The target is PqqD, a small bacterial peptide chaperone involved in the biosynthesis of pyrroloquinoline quinone. The site is a largely helical surface, rich in acidic side chains and bordered by loops, and the binder is a nanobody.

Target sequence: MPDTSATWRPRLASKARLRWDNVEKRHMLVFPEAALLLNETAAEILKLCDGERTVEEIVNTLAHQFVGTDRTLMAEEVMDLLTRIRTRGLLET

Starting nanobody: EVQLVESGGGLVQAGGSLRLFCAASGFSFSDYPMAWLRQAPGKRREWVALIFVSGNTRYADSVKDRFTISRDNAKNTVSLQMNSLKPEDTAIYFCARVEFGRVILWGQGTQVTVSS

In silico complex, binder last:
């Protein structure tokens, strides 16, 4: 588990790819075993998971894109998603 | 059509309990955090409880340990169990879908009145 939003720099696992699905009109996270349809928020979070940004920086970026957010709740939503994706083995360690 | 429909409100005596229900339709319910908010007369709408996609929960300090939010993804419902109710809990209660820490969609609300 990551320790803090200030130190963890999430990166999608090499086996996982973000893809747009023209049939469902949604982003998917594709890996050898399956594909996960993503809602808009999950897709925006995962687009920023390139290993170059801390979770705090991801939240800052999203807060500028989506005005009127509750910053604390946004950060928790980001951590909730990242923890679920990590548990599936779809983030680099 | 995307809808959130609250139910279960009513008049209850202080110290009593009430369970609210919210039926969601028209979207992929299990993919979104859900919340309960409330608005008392003359006051701003305030959050009460939030349940994340993982099932983790958050509560306003004023309701912590008295209220429990839960979700049933098979039935597309979110509920709020309210125990030890106080007159200050009197409000219209709204079910909401949350996106990026924002309440984007909410229902018409259900009235909860707690008499002393």
């Amino acid at each position: 588990m990551p320790d803090t939003s200030a130190t963890w720099r999430p990166r999608l696992a090499s086996k996982a790819r973000l893809r747009w699905d023209n049939v469902e009109k949604r982003h998917m996270l594709v890996f050898p075993e399956a594909a996960l349809l993503l809602n808009e928020t999950a897709a925006e979070i995962l687009k920023l998971c390139d290993g170059e940004r801390t979770v705090e920086e991801i939240v800052n970026t999203l807060a500028h894109q989506f005005v009127g957010t509750d910053r604390t709740l946004m950060a928790e939503e980001v951590m909730d998603l990242l923890t679920r994706i990590r548990t599936r083995g779809l983030l680099e360690t | 059509e995307v809808q959130l429909v609250e139910s279960g409100g009513g008049l209850v005596q202080a110290g009593g309990s009430l369970r609210l229900f919210c039926a969601a339709s028209g979207f992929s319910f299990s993919d979104y955090p859900m919340a309960w908010l409330r608005q008392a007369p003359g006051k701003r709408r305030e959050w009460v409880a939030l349940i994340f996609v993982s099932g983790n929960t958050r509560y306003a300090d004023s309701v912590k340990d008295r209220f429990t939010i839960s979700r049933d993804n098979a039935k597309n419902t979110v509920s709020l169990q309210m125990n030890s109710l106080k007159p200050e809990d009197t409000a219209i209660y709204f079910c909401a879908r949350v996106e990026f820490g924002r309440v984007i969609l909410w229902g018409q609300g259900t009235q909860v009145t707690v008499s002393s």

Residues are numbered sequentially along each chain, without an antibody numbering scheme, and every substitution is in the binder. All structures and binding effects here are computed, so treat them as plausible guesses rather than measurements.

## Design 1: Y32E/F100K

The starting nanobody is the first running best. Its Tyr32, in CDR1, rests on target Asn39. Phe100, in CDR3, nestles among target Thr41, Glu44, Ile45, Leu62, Phe66 and Met74, with a backbone hydrogen bond to Glu77. Would Y32E/F100K be a gain or a loss for binding?

Prediction: A large loss. No reliable bound structure emerges. Burying lysine's charge in a partly hydrophobic pocket may be costly, as may bringing glutamate near an acidic surface.

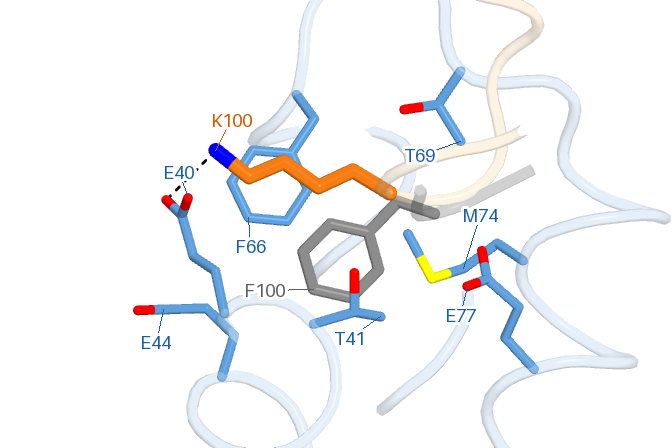
F100K (old side chain gray, new one orange, target residues blue) beside target Thr41, Glu44, Phe66 and Met74. Only one of the repeated predictions is pictured each time, with dashes for its possible hydrogen bonds; the discussion ignores those that don't recur across predictions.

## Design 2: P33N/F100L

Binder Pro33 lies against target Glu77, and Phe100 occupies the pocket just described. True or false: P33N/F100L would outperform the running best.

Prediction: True, and both substitutions are carried forward. Asn33 hydrogen-bonds to target Glu77. Leu100 contacts target Glu40, Thr41, Glu44, Phe66 and Met74, while its backbone bonds to Thr41 and Thr69 as well as Glu77. A smaller hydrophobic side chain may let the loop settle more snugly, though either substitution could explain the gain.

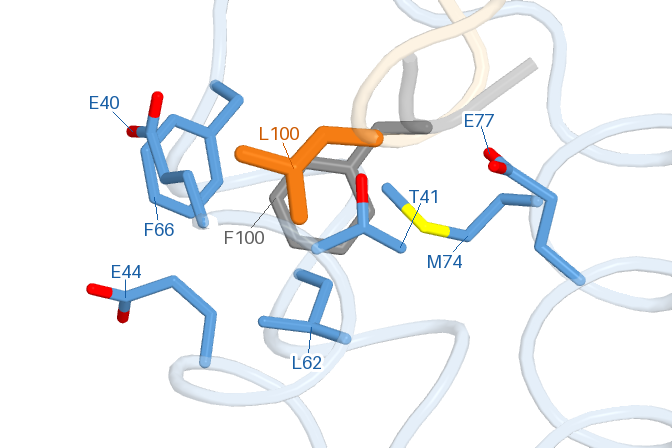
F100L among target Glu40, Thr41, Glu44, Phe66 and Met74.

## Design 3: Y32Q/L100Y

Binder Tyr32 now only grazes target Asn39, while Leu100 holds the pocket. Is Y32Q/L100Y tolerated without loss of affinity?

Prediction: No, expected affinity falls sharply. The complex is too uncertain to read contacts from. Tyrosine's hydroxyl-tipped ring may fit poorly where leucine sits.

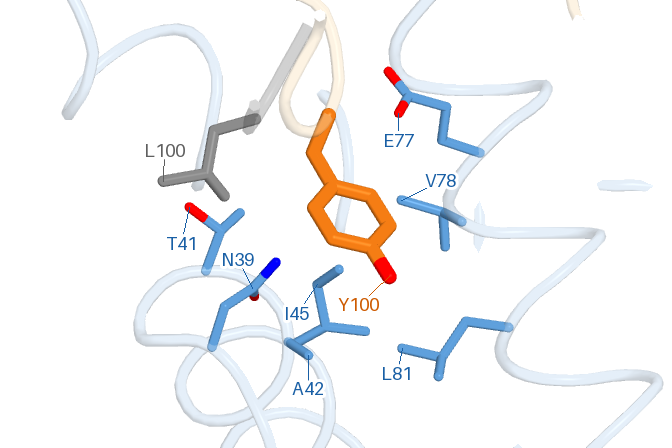
L100Y with target Thr41, Ala42, Ile45, Val78 and Leu81.

## Design 4: R58G/L100Y

Binder Arg58, in CDR2, forms a salt bridge with target Glu76, and Leu100 sits against target Phe66 and Met74. Suppose your budget covers only variants that improve binding. Does R58G/L100Y qualify?

Prediction: It doesn't; computed binding drops steeply. Gly58 makes no lasting contact, and Tyr100 points toward a different patch that includes target Ala42, Ile45, Val78 and Leu81. Binder Asp31 also loses its salt bridge to target Arg26 and its backbone bond to Asn39, suggesting that the whole nanobody shifts.

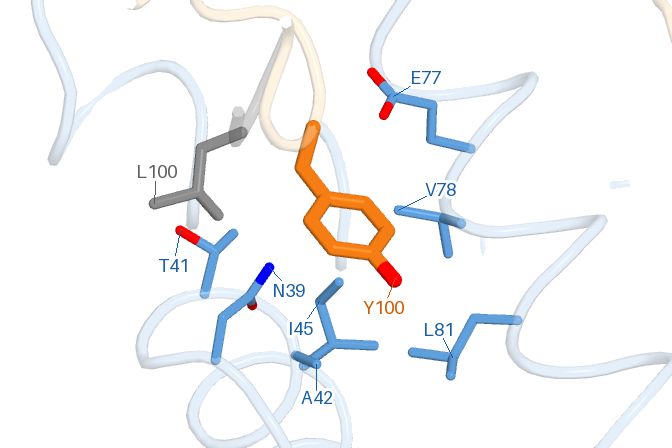
L100Y near target Ala42, Ile45, Glu77, Val78 and Leu81.

## Design 5: L50I/V53I

In CDR2, Leu50 leans on target Glu76 and Val53 just reaches target Arg84. Is L50I/V53I likely to gain or lose affinity?

Prediction: Likely to gain, and this becomes the running best. Ile50 meets target Leu73, and Ile53 lies against target Arg84. The first finds a hydrophobic partner and the second adds a carbon of reach, so either may improve the fit.

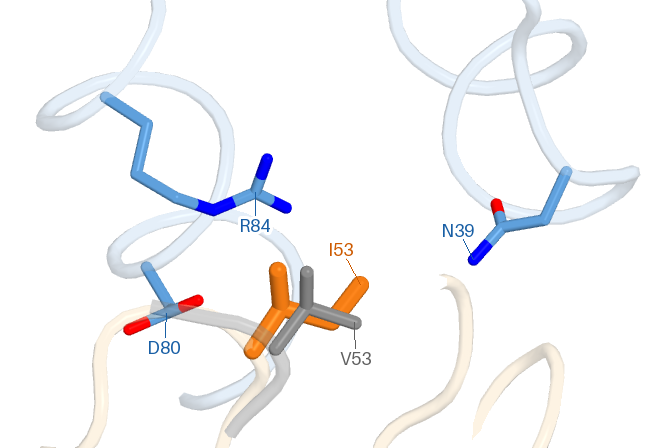
V53I beside target Asn39, Asp80 and Arg84.

## Design 6: I53Q/E99Y

Binder Ile53 contacts target Arg84, while binder Glu99 sits near another negative charge, target Glu40. Could I53Q/E99Y boost binding?

Prediction: No, it likely reduces binding a great deal. Gln53 leaves target Arg84 to hydrogen-bond with Asn39, and Tyr99 lies on target Glu40 and Phe66. Hydrogen bonds from binder Ser54 to target Asp80 and from binder Leu100 to target Thr41 disappear. These disturbances may outweigh any relief from charge repulsion.

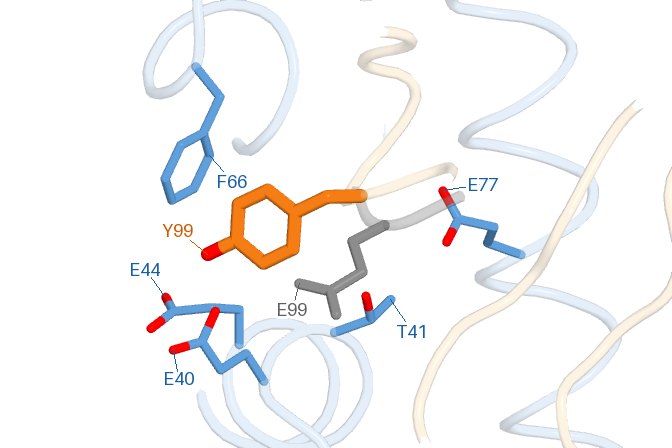
E99Y with target Glu40, Thr41 and Phe66.

## Design 7: S28N/R102L

Binder Ser28 brushes target Arg26, and Arg102 lies along the target loop at Phe66, Gly68 and Thr69. Would S28N/R102L be a gain or a loss?

Prediction: A large loss. Asn28 has no stable partner, and Leu102 only skims target Gly68 and Thr69. Leucine may be too short to follow this loop as arginine does, although CDR2 contacts with target Asp80 and Arg84 also slip.

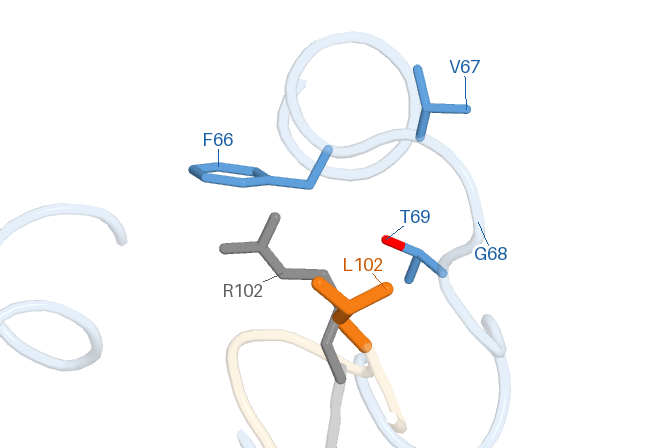
R102L beside target Phe66, Val67, Gly68 and Thr69.

## Design 8: I53E/G101R

Binder Ile53 rests on target Arg84. The backbone of binder Gly101 hydrogen-bonds to target Glu77 and to the backbone of Asp70. True or false: I53E/G101R would outperform the running best.

Prediction: False, it would underperform badly, with no convincing bound arrangement. Glycine probably allows a close backbone approach that a side chain obstructs, though Glu53 may contribute too.

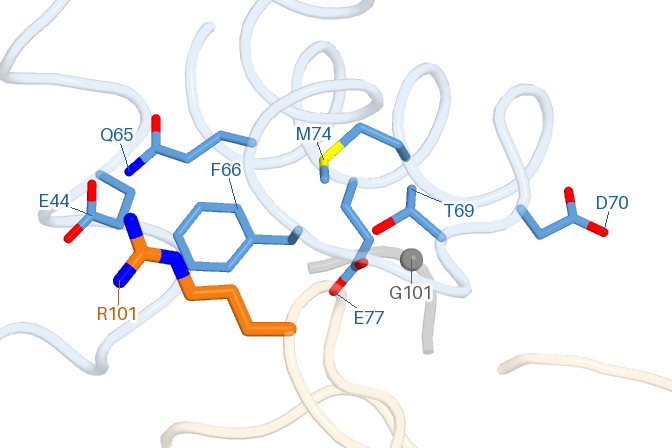
G101R laid onto the earlier design's pose, near target Phe66, Thr69, Asp70, Met74 and Glu77.

## Design 9: N56S/E99Y

Binder Asn56 makes glancing contact with target Asp80, and Glu99 remains close to target Glu40. Is N56S/E99Y tolerated without loss of affinity?

Prediction: No, much of the modelled affinity is lost. Ser56 still grazes target Asp80, and Tyr99 contacts target Glu40, Thr41 and Phe66. Binder Leu100 loses its bond to target Thr41 and its contact with Met74. Both designs with Tyr99 bring Leu100 against target Ile45, which suggests that the ring displaces its neighbor.

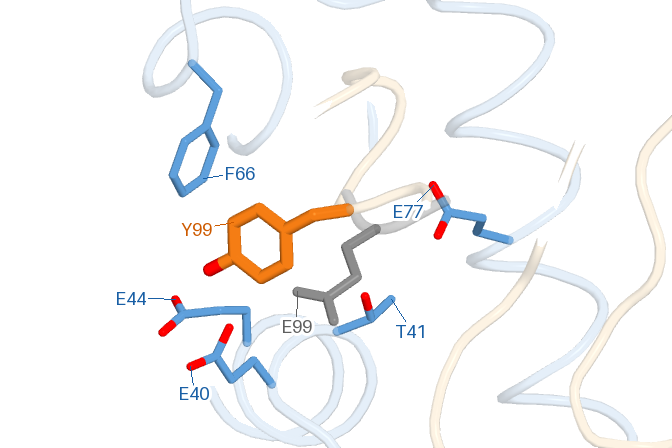
E99Y near target Glu40, Thr41, Glu44 and Phe66.

## Design 10: Y32S/F52W

Binder Tyr32 touches target Asn39, and Phe52 lies across the target helix at Glu76, Glu77 and Asp80. If you can pay only for improvements, does Y32S/F52W qualify?

Prediction: It doesn't; computed binding is about flat, and the running best stays. Ser32 loses touch with the target, while Trp52 keeps the helix contacts and adds target Leu73. Both substitutions may be harmless, or their effects may cancel.

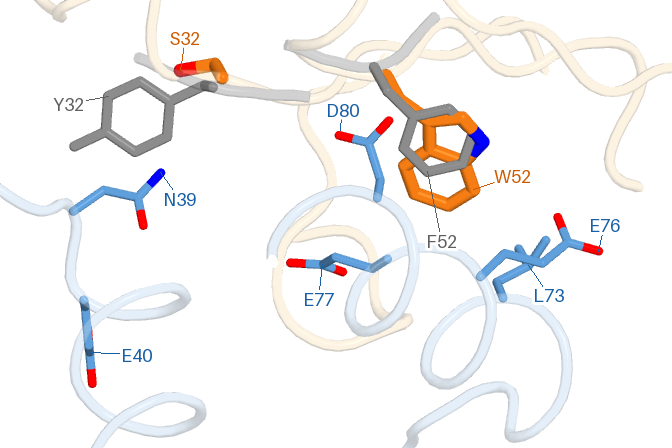
Y32S/F52W with target Asn39, Leu73, Glu76, Glu77 and Asp80.

## Design 11: I50K/I104S

Binder Ile50 contacts target Leu73, whereas Ile104 has no regular partner on the target. Is I50K/I104S likely to gain or lose affinity?

Prediction: Likely to gain, by a wide margin, and both substitutions join the running best. Lys50 keeps the contact with target Leu73 and adds a salt bridge to Glu76. Binder Trp47, in the framework, gains a hydrogen bond to target Asp70, and Ser54 gains a backbone bond to target Asp80. Lysine plausibly suits this spot because its carbon chain can lie on leucine while its charged tip reaches the acid. Ser104 stays off the interface, but an indirect contribution cannot be excluded.

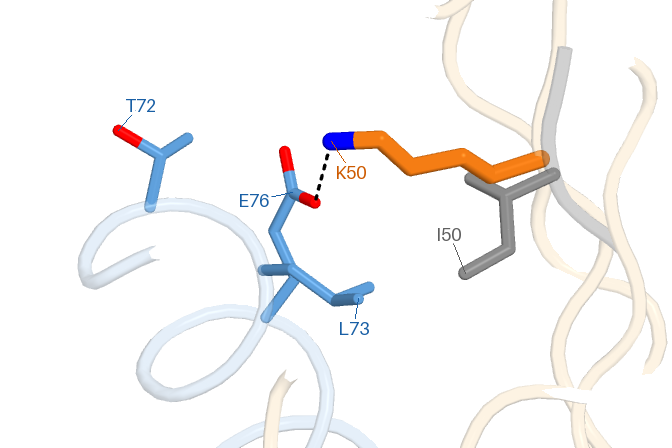
I50K beside target Thr72, Leu73 and Glu76.

## Design 12: R58H/G101R

Binder Arg58 now shares target Glu76 with Lys50, and Gly101 bonds to target Asp70 and Glu77. Could R58H/G101R boost binding?

Prediction: No, binding is expected to fall heavily, and the nanobody cannot be placed with confidence. Arg101 may again crowd the loop, while the shorter, mostly neutral histidine is unlikely to preserve a salt bridge.

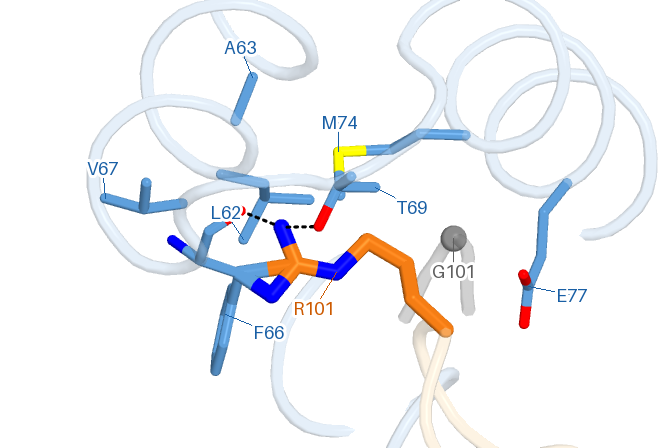
G101R among target Leu62, Phe66, Thr69, Met74 and Glu77.

## Design 13: F52L/L100V

Binder Phe52 covers target Leu73, Glu76, Glu77 and Asp80, and Leu100 spans the pocket from target Glu40 to Met74. Would F52L/L100V be a gain or a loss?

Prediction: A large loss. Leu52 retains only target Glu76 and Asp80. Val100 no longer reaches target Glu44 or Met74 and drops the backbone bond to Glu77. Shrinking both side chains probably leaves the interface underfilled.

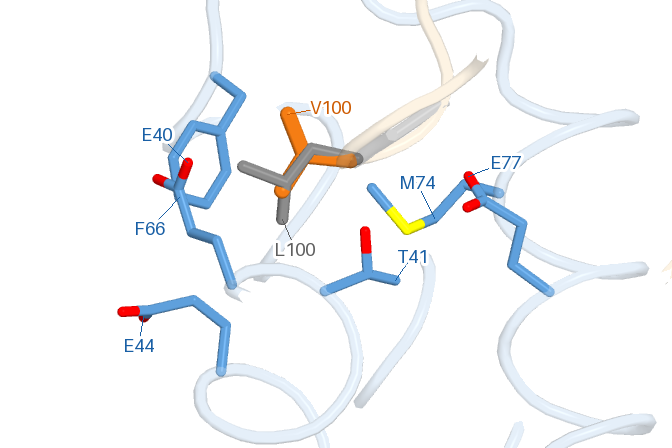
L100V with target Glu40, Thr41, Glu44, Phe66 and Met74.

## Design 14: Y32L/V98I

Binder Tyr32 leans on target Asn39, and Val98 on target Leu73. True or false: Y32L/V98I would outperform the running best.

Prediction: False, the two would roughly tie, so neither substitution is kept. Leu32 brushes target Asn39, and Ile98 stays on target Leu73. Binder Leu100 loses its contact with target Met74 and its bond to Glu77, so a lost contact need not mean weaker predicted binding.

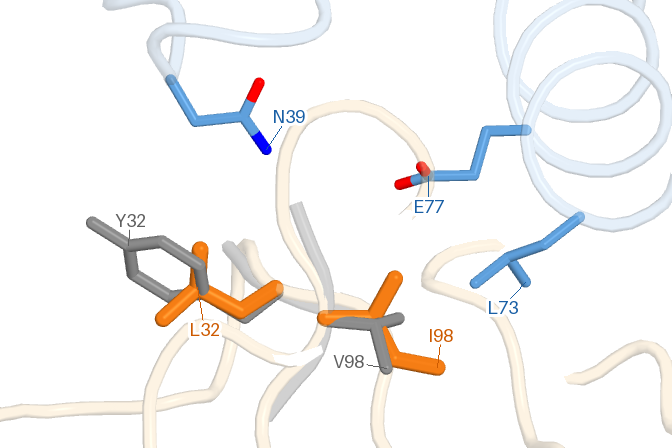
Y32L/V98I with target Asn39, Leu73 and Glu77.

## Design 15: I53F/G101P

Binder Ile53 lies on target Arg84, and Gly101 holds target Asp70 and Glu77 through its backbone. Is I53F/G101P tolerated without loss of affinity?

Prediction: No, expected affinity drops sharply, and no dependable complex forms. Proline lacks a backbone NH and restricts loop shape, which could break glycine's hydrogen bonds. The bulkier Phe53 may also interfere.

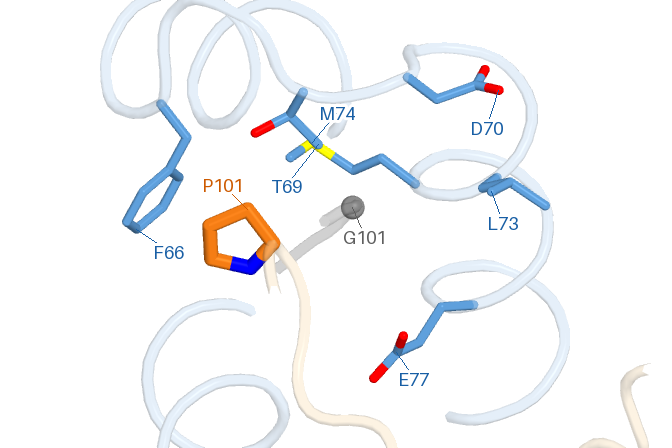
G101P near target Thr69, Asp70, Leu73, Met74 and Glu77.

## Design 16: S54W/L100H

Binder Ser54 bonds to target Asp80 through both side chain and backbone, and touches Arg84. Leu100 fills the pocket beside target Phe66. On a budget reserved for stronger binders, does S54W/L100H qualify?

Prediction: It doesn't; modelled binding goes far down. Trp54 spreads over target Leu38, Asp80, Leu81 and Arg84 but lacks serine's side-chain bond. His100 hydrogen-bonds to target Glu40 and Thr41 while giving up Glu44, Met74 and Glu77. The new contacts apparently cannot replace a well-placed hydroxyl and a hydrophobic plug.

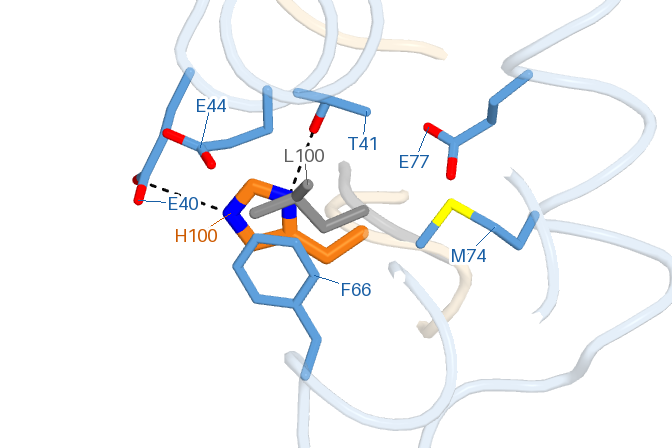
L100H among target Glu40, Thr41, Phe66 and Met74.

## Design 17: Y32D/R58M

Binder Tyr32 contacts target Asn39, and Arg58 pairs with the charge of target Glu76. Is Y32D/R58M likely to gain or lose affinity?

Prediction: Likely to lose affinity. Asp32 hardly reaches target Asn39, and Met58 still lies against target Glu76 but cannot form a salt bridge. Both substitutions make the binder more negative, which probably works against it on this acidic site.

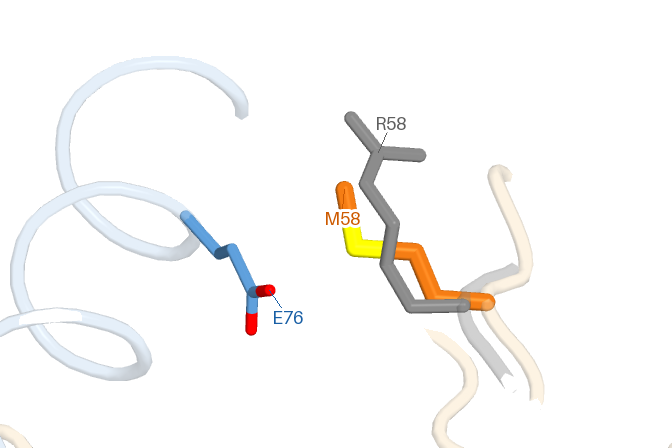
R58M beside target Glu76.

## Design 18: S54R/V98W

Binder Ser54 hydrogen-bonds to target Asp80, and Val98 touches target Leu73. Could S54R/V98W boost binding?

Prediction: No, it likely weakens binding greatly. Arg54 forms a salt bridge with target Asp80, and Trp98 contacts target Leu73 and Glu77. However, binder Lys50 loses its bridge to target Glu76, and Trp47 its bond to target Asp70. The added bulk may pry those contacts apart.

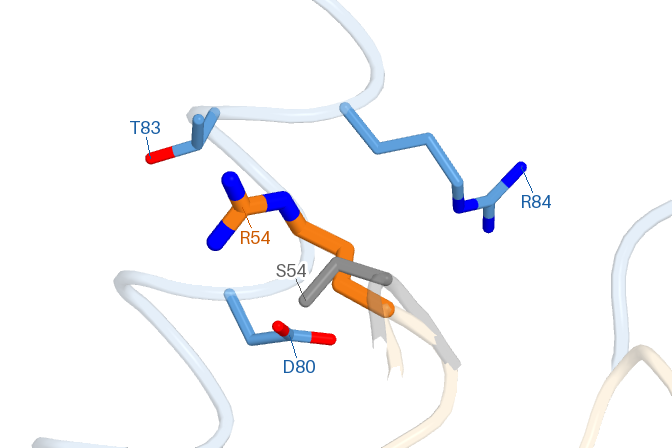
S54R with target Asp80, Thr83 and Arg84.

## Design 19: D31H/G101S

Binder Asp31 has a salt bridge to target Arg26 and a backbone bond to Asn39, while Gly101 bonds to target Asp70 and Glu77. Would D31H/G101S be a gain or a loss?

Prediction: A large loss. His31 trades the salt bridge for a hydrogen bond. Ser101 keeps glycine's bonds and adds others to target Met74 and Glu77, but binder Leu100 loses its hold on target Thr69, Met74 and Glu77. Even a small side chain may distort this loop, though the missing charge pair could matter as much.

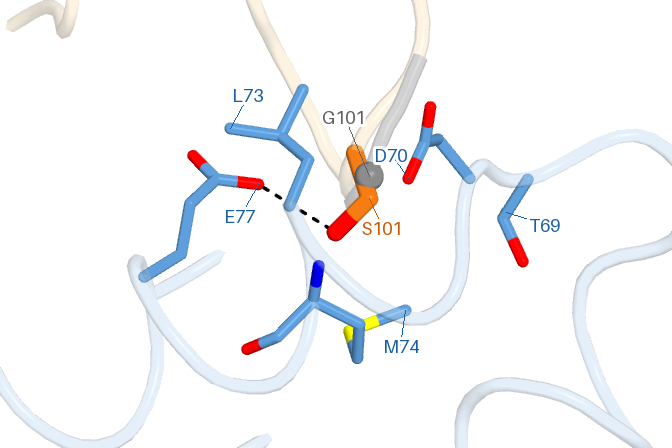
G101S among target Thr69, Asp70, Leu73, Met74 and Glu77.

## What this target wants

The best overall is design 11, which carries P33N/L50K/V53I/F100L/I104S relative to the start. It is predicted to bind far better than the starting nanobody, with a confidently modelled interface.

Final sequence: EVQLVESGGGLVQAGGSLRLFCAASGFSFSDYNMAWLRQAPGKRREWVAKIFISGNTRYADSVKDRFTISRDNAKNTVSLQMNSLKPEDTAIYFCARVELGRVSLWGQGTQVTVSS

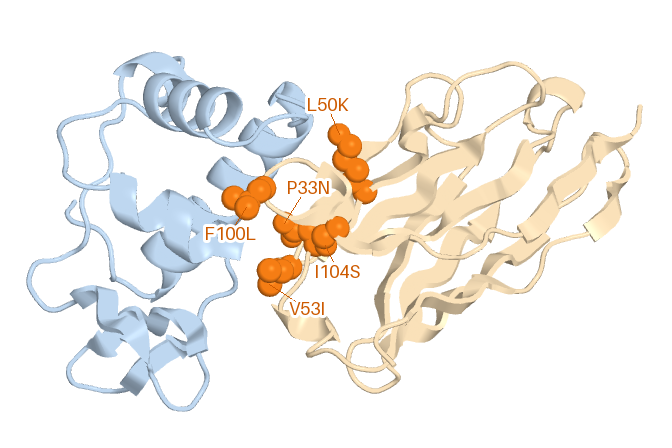
The whole final complex, with the target pale blue, the binder pale orange and side chains that differ from the start as orange spheres.

Because the substitutions come in pairs, preferences at single positions are inferences. In CDR3, the predictions favor a medium-sized hydrophobic residue at position 100, with leucine fitting between target Thr41, Phe66 and Met74. Beside it they favor Gly101 for a close backbone approach to target Asp70 and Glu77, and a long Arg102 along the target loop.

Across the acidic helix, they favor positive Lys50 and Arg58 around target Glu76, an aromatic ring at binder position 52, and small hydrogen-bonding residues: Asn33 for target Glu77 and Ser54 for target Asp80. Hydrophobic Ile53 against target Arg84 and acidic Asp31 against target Arg26 complete the pattern. Binder position 32 appears more forgiving, at least of serine and leucine.

The predictions argue against replacing Gly101, putting a polar, charged or smaller residue in place of Leu100, introducing tyrosine at 99, adding bulk at 54, or removing the charge at 58. Positive charge seems to help on this acidic target only where it fits without disturbing the contacts already in place.